Side-chain changes in a minibinder against an HPt domain-containing protein

A phenylalanine set between acidic residues and a run of leucines was the most distinctive feature of the site on the target, an HPt domain-containing protein from Hyphomicrobiales. An 83-residue minibinder faced this site with its first two helices. All complexes described here were modelled, and all binding outcomes were predicted from them rather than measured.

Target sequence: MADETLIDRAHLEAQTGGDDDFANELLGLFSEQCRRLMPGLENVSLSATERADLAHTLKGSALGVGTTRIASRASEAEDALRAGSPAVPDLVQALALAVDETLAVLAGQG

Starting binder sequence: SEEEIKENDRKFEPILEWLLGLAKDTLENIKRRPDIAELVISTALEFIGIFIRRVGKKVVSKEFKKRVEDLGDSFVKKVKEIQ

Predicted starting complex, target first:
């Protein structure tokens, strides 16, 4: 069963008051944020706290624009990073996959 | 109309609340991690800036417009205080 959505369009429409140009600008900025934040999240040389803070920032942005799979994976990665969980590598990989899938959909939508 | 104003205030309330949270989280991050500060600050400013610009084009209450402007002004002020 696929996740509910990579992009919750109803949520994004509600957030932007039905303004498609606003929605596209938010999604474009979100895409850039992913490209800016994911290298640090994937960098094991950074502290777990720093990586968790990056995940938290990504989670907040994802909730706002409606990229709910990224939000879910970012929340799991943040929690694991702050807890020192051995699941961190797998959860960061799952987050990276959700980002790649979401950005691929955004690139196909114009 | 008054109905349009109330509806627009309600429609944009969730993104305003989201941006308030983003601003708070960004300020917490730059206190802990100055090495990522520029990235998270510029991201937050871009989201806030787009929102301010778009709300300026909508029929919303004067109170809502002030809350939006206060978000932008307060964030910039607090960033300067930390840096």
């Amino acid at each position: 069963m696929a996740d509910e959505t990579l992009i919750d369009r109803a949520h994004l429409e509600a957030q932007t008051g039905g303004d498609d140009d606003f929605a596209n600008e938010l999604l474009g900025l979100f895409s850039e944020q992913c490209r800016r934040l994911m290298p640090g999240l994937e960098n094991v040389s950074l502290s777990a706290t720093e990586r968790a803070d990056l995940a938290h920032t990504l989670k907040g942005s994802a909730l706002g624009v409606g990229t709910t799979r990224i939000a879910s994976r970012a929340s799991e990665a943040e929690d694991a990073l702050r807890a020192g969980s051995p699941a961190v590598p797998d959860l960061v990989q799952a987050l990276a996959l959700a980002v790649d899938e979401t950005l691929a959909v955004l690139a196909g939508q114009g | 109309s008054e109905e349009e104003i109330k509806e627009n205030d309600r429609k944009f309330e969730p993104i305003l609340e989201w941006l308030l949270g983003l601003a708070k989280d960004t300020l917490e991050n730059i206190k802990r991690r100055p090495d990522i500060a520029e990235l998270v600050i510029s991201t937050a400013l871009e989201f806030i800036g787009i929102f301010i610009r778009r709300v300026g084009k909508k029929v919303v209450s004067k109170e809502f417009k002030k809350r939006v402007e206060d978000l932008g002004d307060s964030f910039v002020k607090k960033v300067k205080e930390i840096q």

Each step altered the best design so far, initially the starting binder, and only improvements were carried forward. Every replaced residue belonged to the binder.

(1) Methionine was put in place of Lys11, which lay in helix 1 against the target's loop residue Gly17. Predicted binding held steady. Methionine found no lasting partner, suggesting that the lysine's contact contributed little.

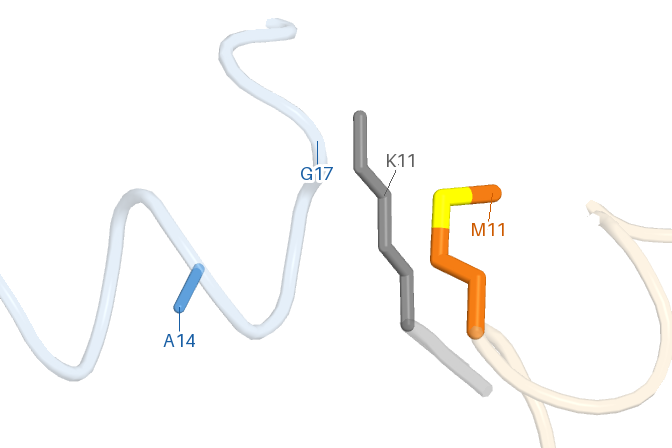
Methionine (orange) in place of Lys11 (gray), with target Ala14 and Gly17 (blue). Only one of the repeated predictions is pictured each time, with dashes for its possible hydrogen bonds; a bond that most other predictions lack is treated as absent in the text.

(2) Valine went in place of Thr43, a helix 2 residue that touched target Gln33 and hydrogen-bonded to target Arg36. The change was predicted to be a large improvement and was kept. Valine rested against target Gln33 and Thr57, with a backbone hydrogen bond to the former, while binder Ser42 took over the bond to Arg36. A methyl group probably suited this enclosed position better than a hydroxyl, which is costly to strip of water.

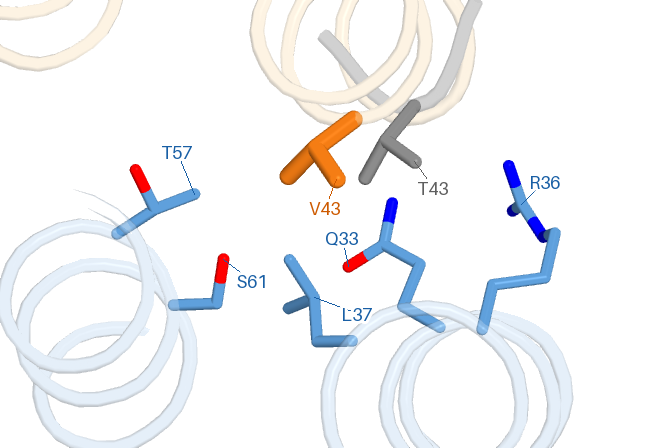
Valine in place of Thr43, with target Gln33, Arg36, Leu37, Thr57 and Ser61.

(3) This step combined lysine in place of Asp35, beside target Glu50, with aspartate in place of Phe47, which reached from helix 2 to target Leu26, Leu29, Gln33, Ser61 and Val65. The pair left the binder's predicted hold far looser. No reliable bound arrangement emerged. Exchanging an aromatic ring for a charge in a largely nonpolar pocket was the likelier cause, although neither change was tried alone.

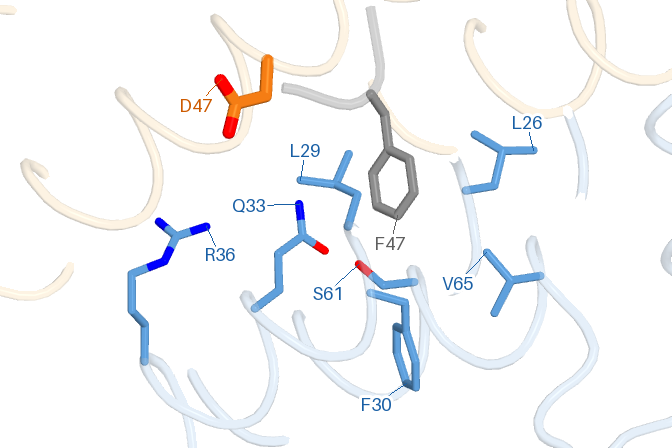
Aspartate in place of Phe47, laid onto the earlier design's pose, with target Leu26, Leu29, Phe30 and Val65.

(4) Phenylalanine was tried in place of Leu22, a helix 1 residue without a persistent target contact. The computed outcome for binding was flat. The ring reached target Gly60, but apparently too superficially to help.

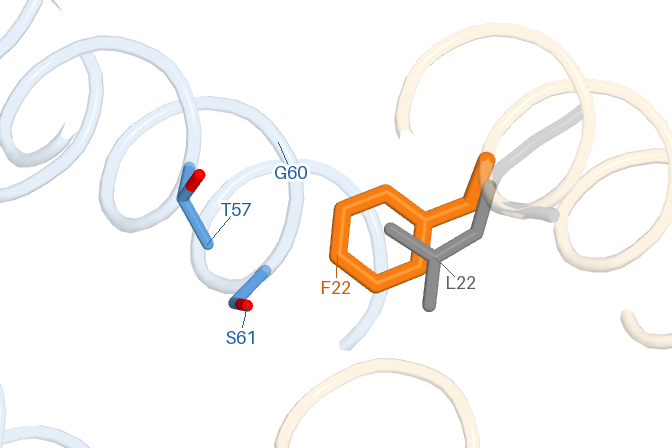
Phenylalanine in place of Leu22, with target Thr57, Gly60 and Ser61.

(5) Glutamine went in place of Arg33, in the loop after helix 1. The arginine had hydrogen-bonded to target Ser47, touched Thr49 and Asp53, and formed a salt bridge with Glu50. Predicted binding improved, and the change was kept. Glutamine hydrogen-bonded to target Thr49, including its backbone, and to Asp53, while binder Asn29 gained a bond to the Asp53 backbone. The shorter, neutral amide seemed to fit these polar groups better.

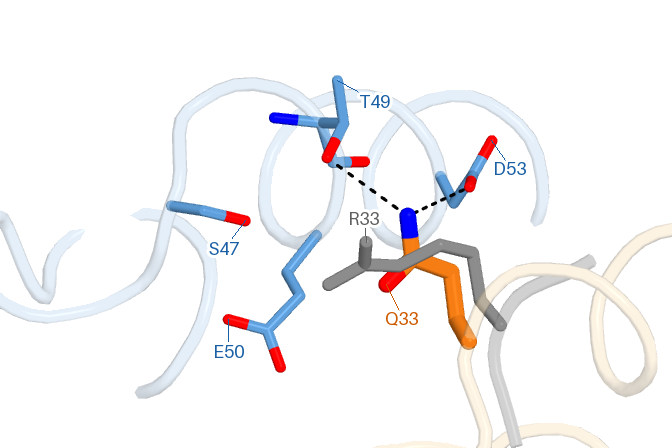
Glutamine in place of Arg33, with target Ser47, Thr49, Glu50 and Asp53.

(6) Glutamate in place of Asp25 accompanied histidine in place of Arg54. The helix 1 aspartate had hydrogen-bonded to target His56; the helix 2 arginine had formed salt bridges with target Asp19 and Glu25 and touched Asp21 and Phe22. The prediction was a wash. Glutamate preserved the His56 bond, and histidine met target Phe22 and hydrogen-bonded to target Glu25, perhaps offsetting the lost salt bridges.

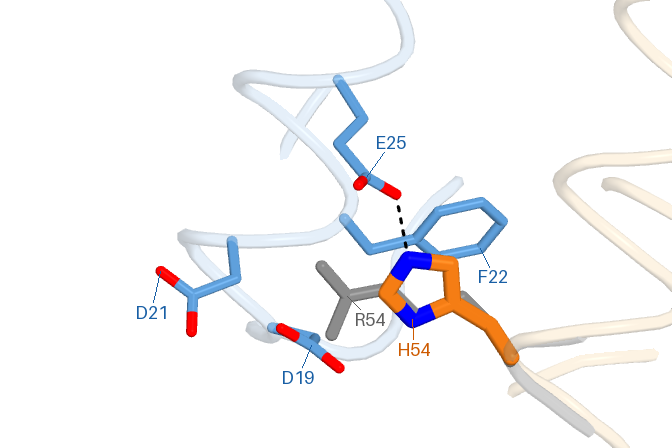
Histidine in place of Arg54, with target Asp19, Asp21, Phe22 and Glu25.

(7) Helix 1 received valine in place of Ile15, which touched target Phe22, and isoleucine in place of Asn29, which hydrogen-bonded to target Thr57 and the Asp53 backbone. Together they left the modelled hold tighter, and both were kept. Valine met target Gln15 and Phe22, and isoleucine lay against target Asp53. Binder Leu22, Val40 and Phe47 also gained contact with target Gly60, Thr57 and Phe30, respectively. Closer seating of both helices may have outweighed the lost bonds, but the credit could not be assigned to either change.

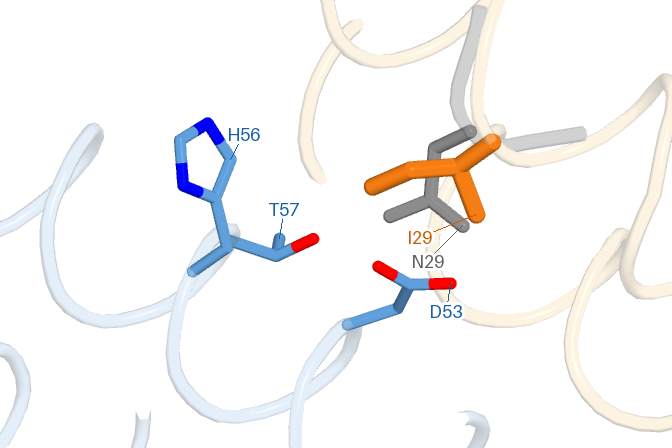
Isoleucine in place of Asn29, with target Asp53, His56 and Thr57.

(8) Arginine returned in place of binder Gln33, which hydrogen-bonded to target Thr49 and Asp53. Against the best design so far, the computed outcome was negative, so glutamine stayed. Arginine formed a salt bridge with Asp53 and still bonded to Thr49, but no longer to its backbone. Fit again appeared to matter more than charge in this loop.

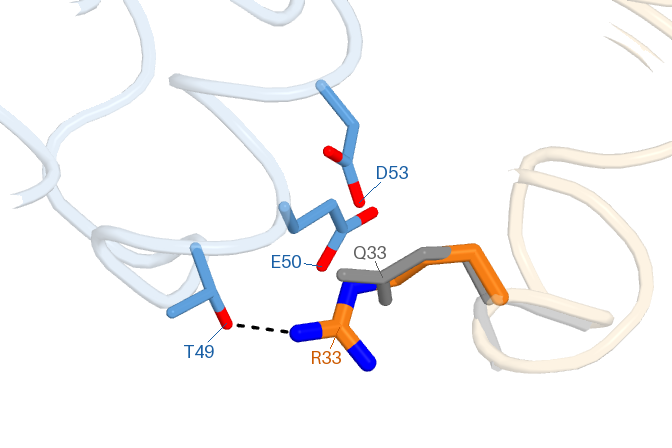
Arginine in place of binder Gln33, with target Thr49, Glu50 and Asp53.

(9) Helix 2 received valine in place of Ile50 and isoleucine in place of Phe51. Both old residues touched target Phe22, and Ile50 also reached target Glu25 and Leu29. Predicted binding remained about level. Valine lay against target Glu25 and Leu26 while isoleucine still met Phe22, so the smaller side chains apparently covered this patch adequately.

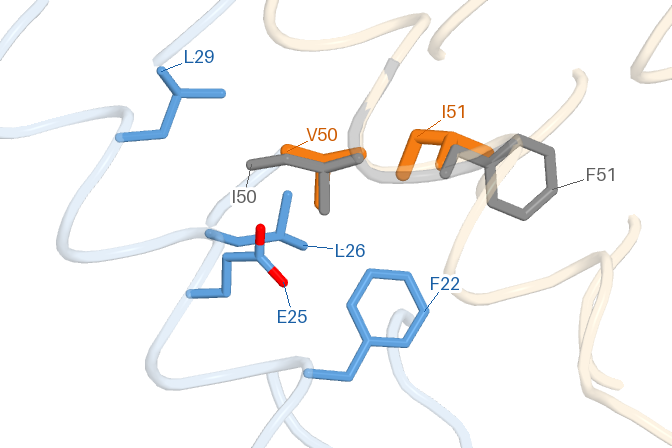
Valine in place of Ile50 and isoleucine in place of Phe51, with target Phe22, Glu25, Leu26 and Leu29.

(10) Alanine was put in place of Val15, which rested on target Gln15 and Phe22. The change was expected to make little difference to binding. Alanine only grazed Gln15, and binder Phe12 shifted from target Phe22 to Gly17. The contacts did not explain why the sparser packing was tolerated.

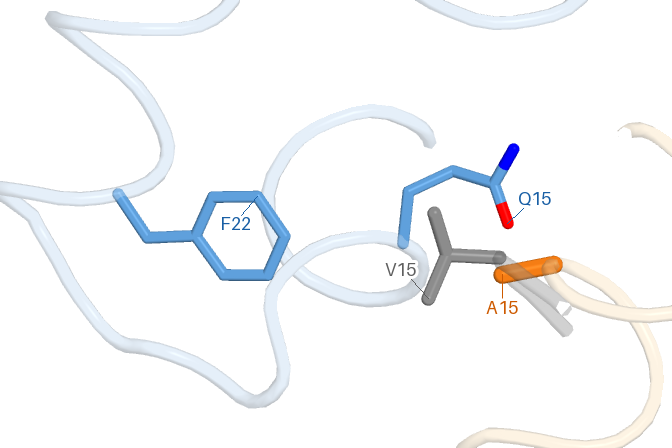
Alanine in place of Val15, with target Gln15 and Phe22.

(11) Phenylalanine was tried again in place of Leu22, which by now touched target Gly60. It left the predicted hold much as it was. The ring spanned target Gly60 and Ser61, but binder Trp18 lost Ser61, suggesting a trade of contacts without net gain.

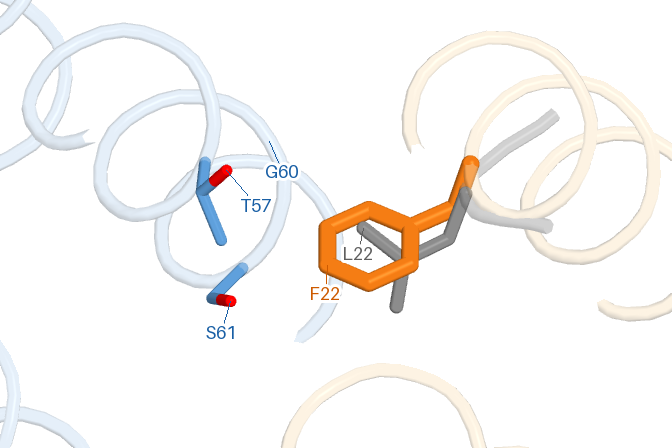
Phenylalanine in place of Leu22, beside target Thr57, Gly60 and Ser61.

(12) Glycine in place of Lys11, next to target Gly17, was paired with isoleucine in place of Val15, next to target Gln15 and Phe22. The computed outcome was flat. Glycine merely brushed the target, isoleucine reached target Phe22 and Leu26, and binder Arg54 and Lys58 lost their respective salt bridges to target Glu25 and Asp19. This end of the interface seemed forgiving.

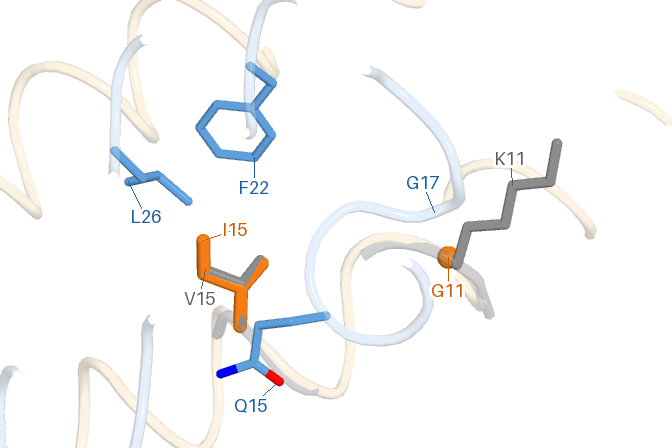
Glycine in place of Lys11 and isoleucine in place of Val15, with target Gln15, Gly17, Phe22 and Leu26.

(13) Leucine went in place of Phe51, which leaned on target Phe22. Modelled binding held steady. Leucine kept that contact and binder Ile50 gained target Leu26, implying that an aliphatic side chain served as well as a ring.

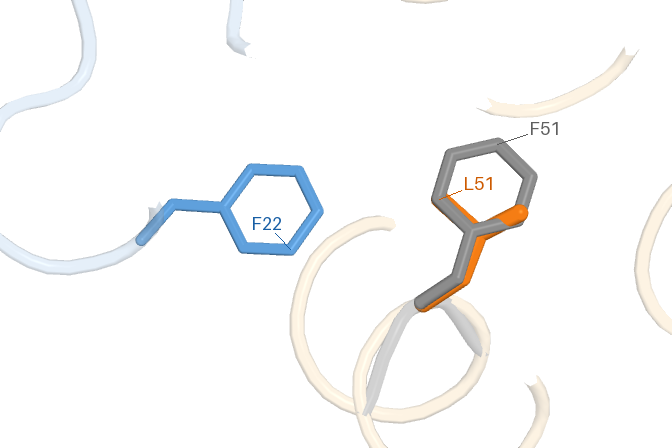
Leucine in place of Phe51, with target Phe22.

(14) Glutamate was tried alone in place of Asp25, which touched and hydrogen-bonded to target His56. The change was predicted to be a wash. Both interactions persisted, so a carboxylate could apparently reach the histidine from either length of side chain.

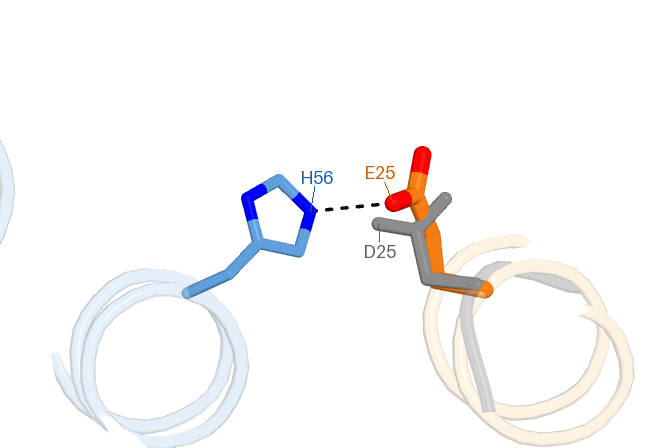
Glutamate in place of Asp25, with target His56.

(15) Glutamate went in place of Arg32, which ended helix 1 in a salt bridge with target Asp53, close to the like charge of target Arg82. This left the predicted hold essentially unchanged. Glutamate made no lasting target contact, and the loss of an attraction may have been balanced by relief from a repulsion.

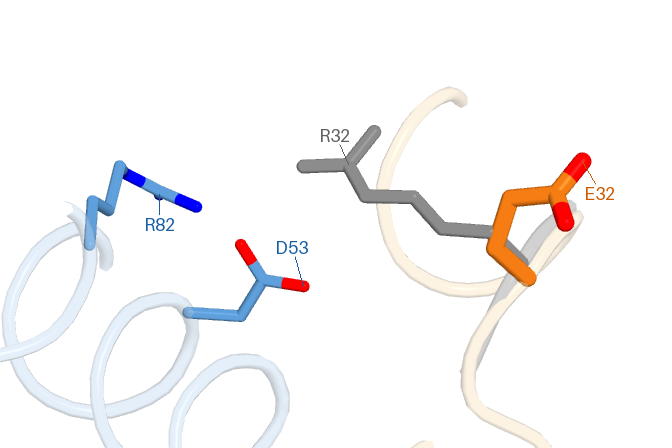
Glutamate in place of Arg32, with target Asp53 and Arg82.

(16) Glutamine was put in place of Arg54, which paired with target Asp19 and Glu25, bonded to the Asp21 backbone and touched Phe22. The computed effect on binding was neutral. Glutamine stayed against target Phe22 and hydrogen-bonded to target Glu25, as histidine had, suggesting that the positive charge was dispensable.

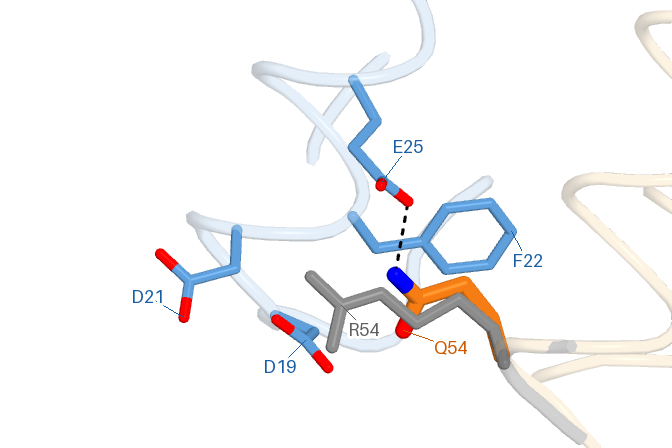
Glutamine in place of Arg54, with target Asp19, Asp21, Phe22 and Glu25.

The best design overall was that of step 7, which was predicted to bind far better than the start. It carried valine in place of Ile15, isoleucine in place of Asn29, glutamine in place of Arg33 and valine in place of Thr43.

Final binder sequence: SEEEIKENDRKFEPVLEWLLGLAKDTLEIIKRQPDIAELVISVALEFIGIFIRRVGKKVVSKEFKKRVEDLGDSFVKKVKEIQ

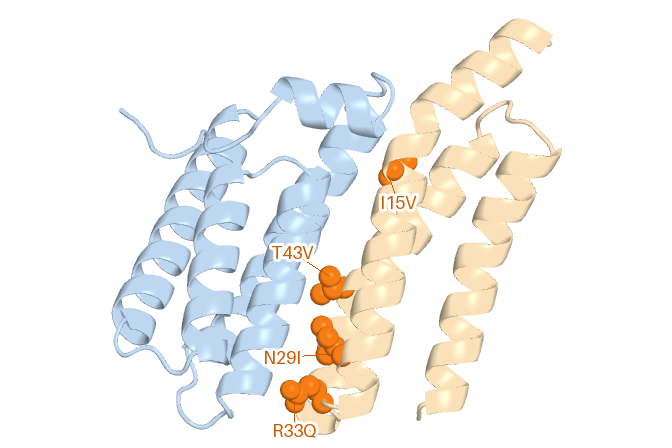
The final complex, with the target pale blue, the binder pale orange and side chains that differ from the start as orange spheres.

The predictions favored a nonpolar centre on binder helix 2, with valine at position 43 against target Gln33, Leu37 and Thr57, and phenylalanine at 47 in the leucine-lined pocket. In the binder loop they favored glutamine at 33, hydrogen-bonded to target Thr49 and Asp53, and in helix 1 they favored Val15 and Ile29 as a pair. Binder Trp18 and Glu46 also engaged the target but were never varied. Either acid served at binder position 25, smaller nonpolar residues sufficed at 50 and 51, and positions 11, 15, 22, 32 and 54 tolerated the alternatives tried. The choices to avoid, by these predictions, were threonine at 43, arginine at 33 and, probably most of all, a negative charge at 47, though that was seen only alongside lysine at 35.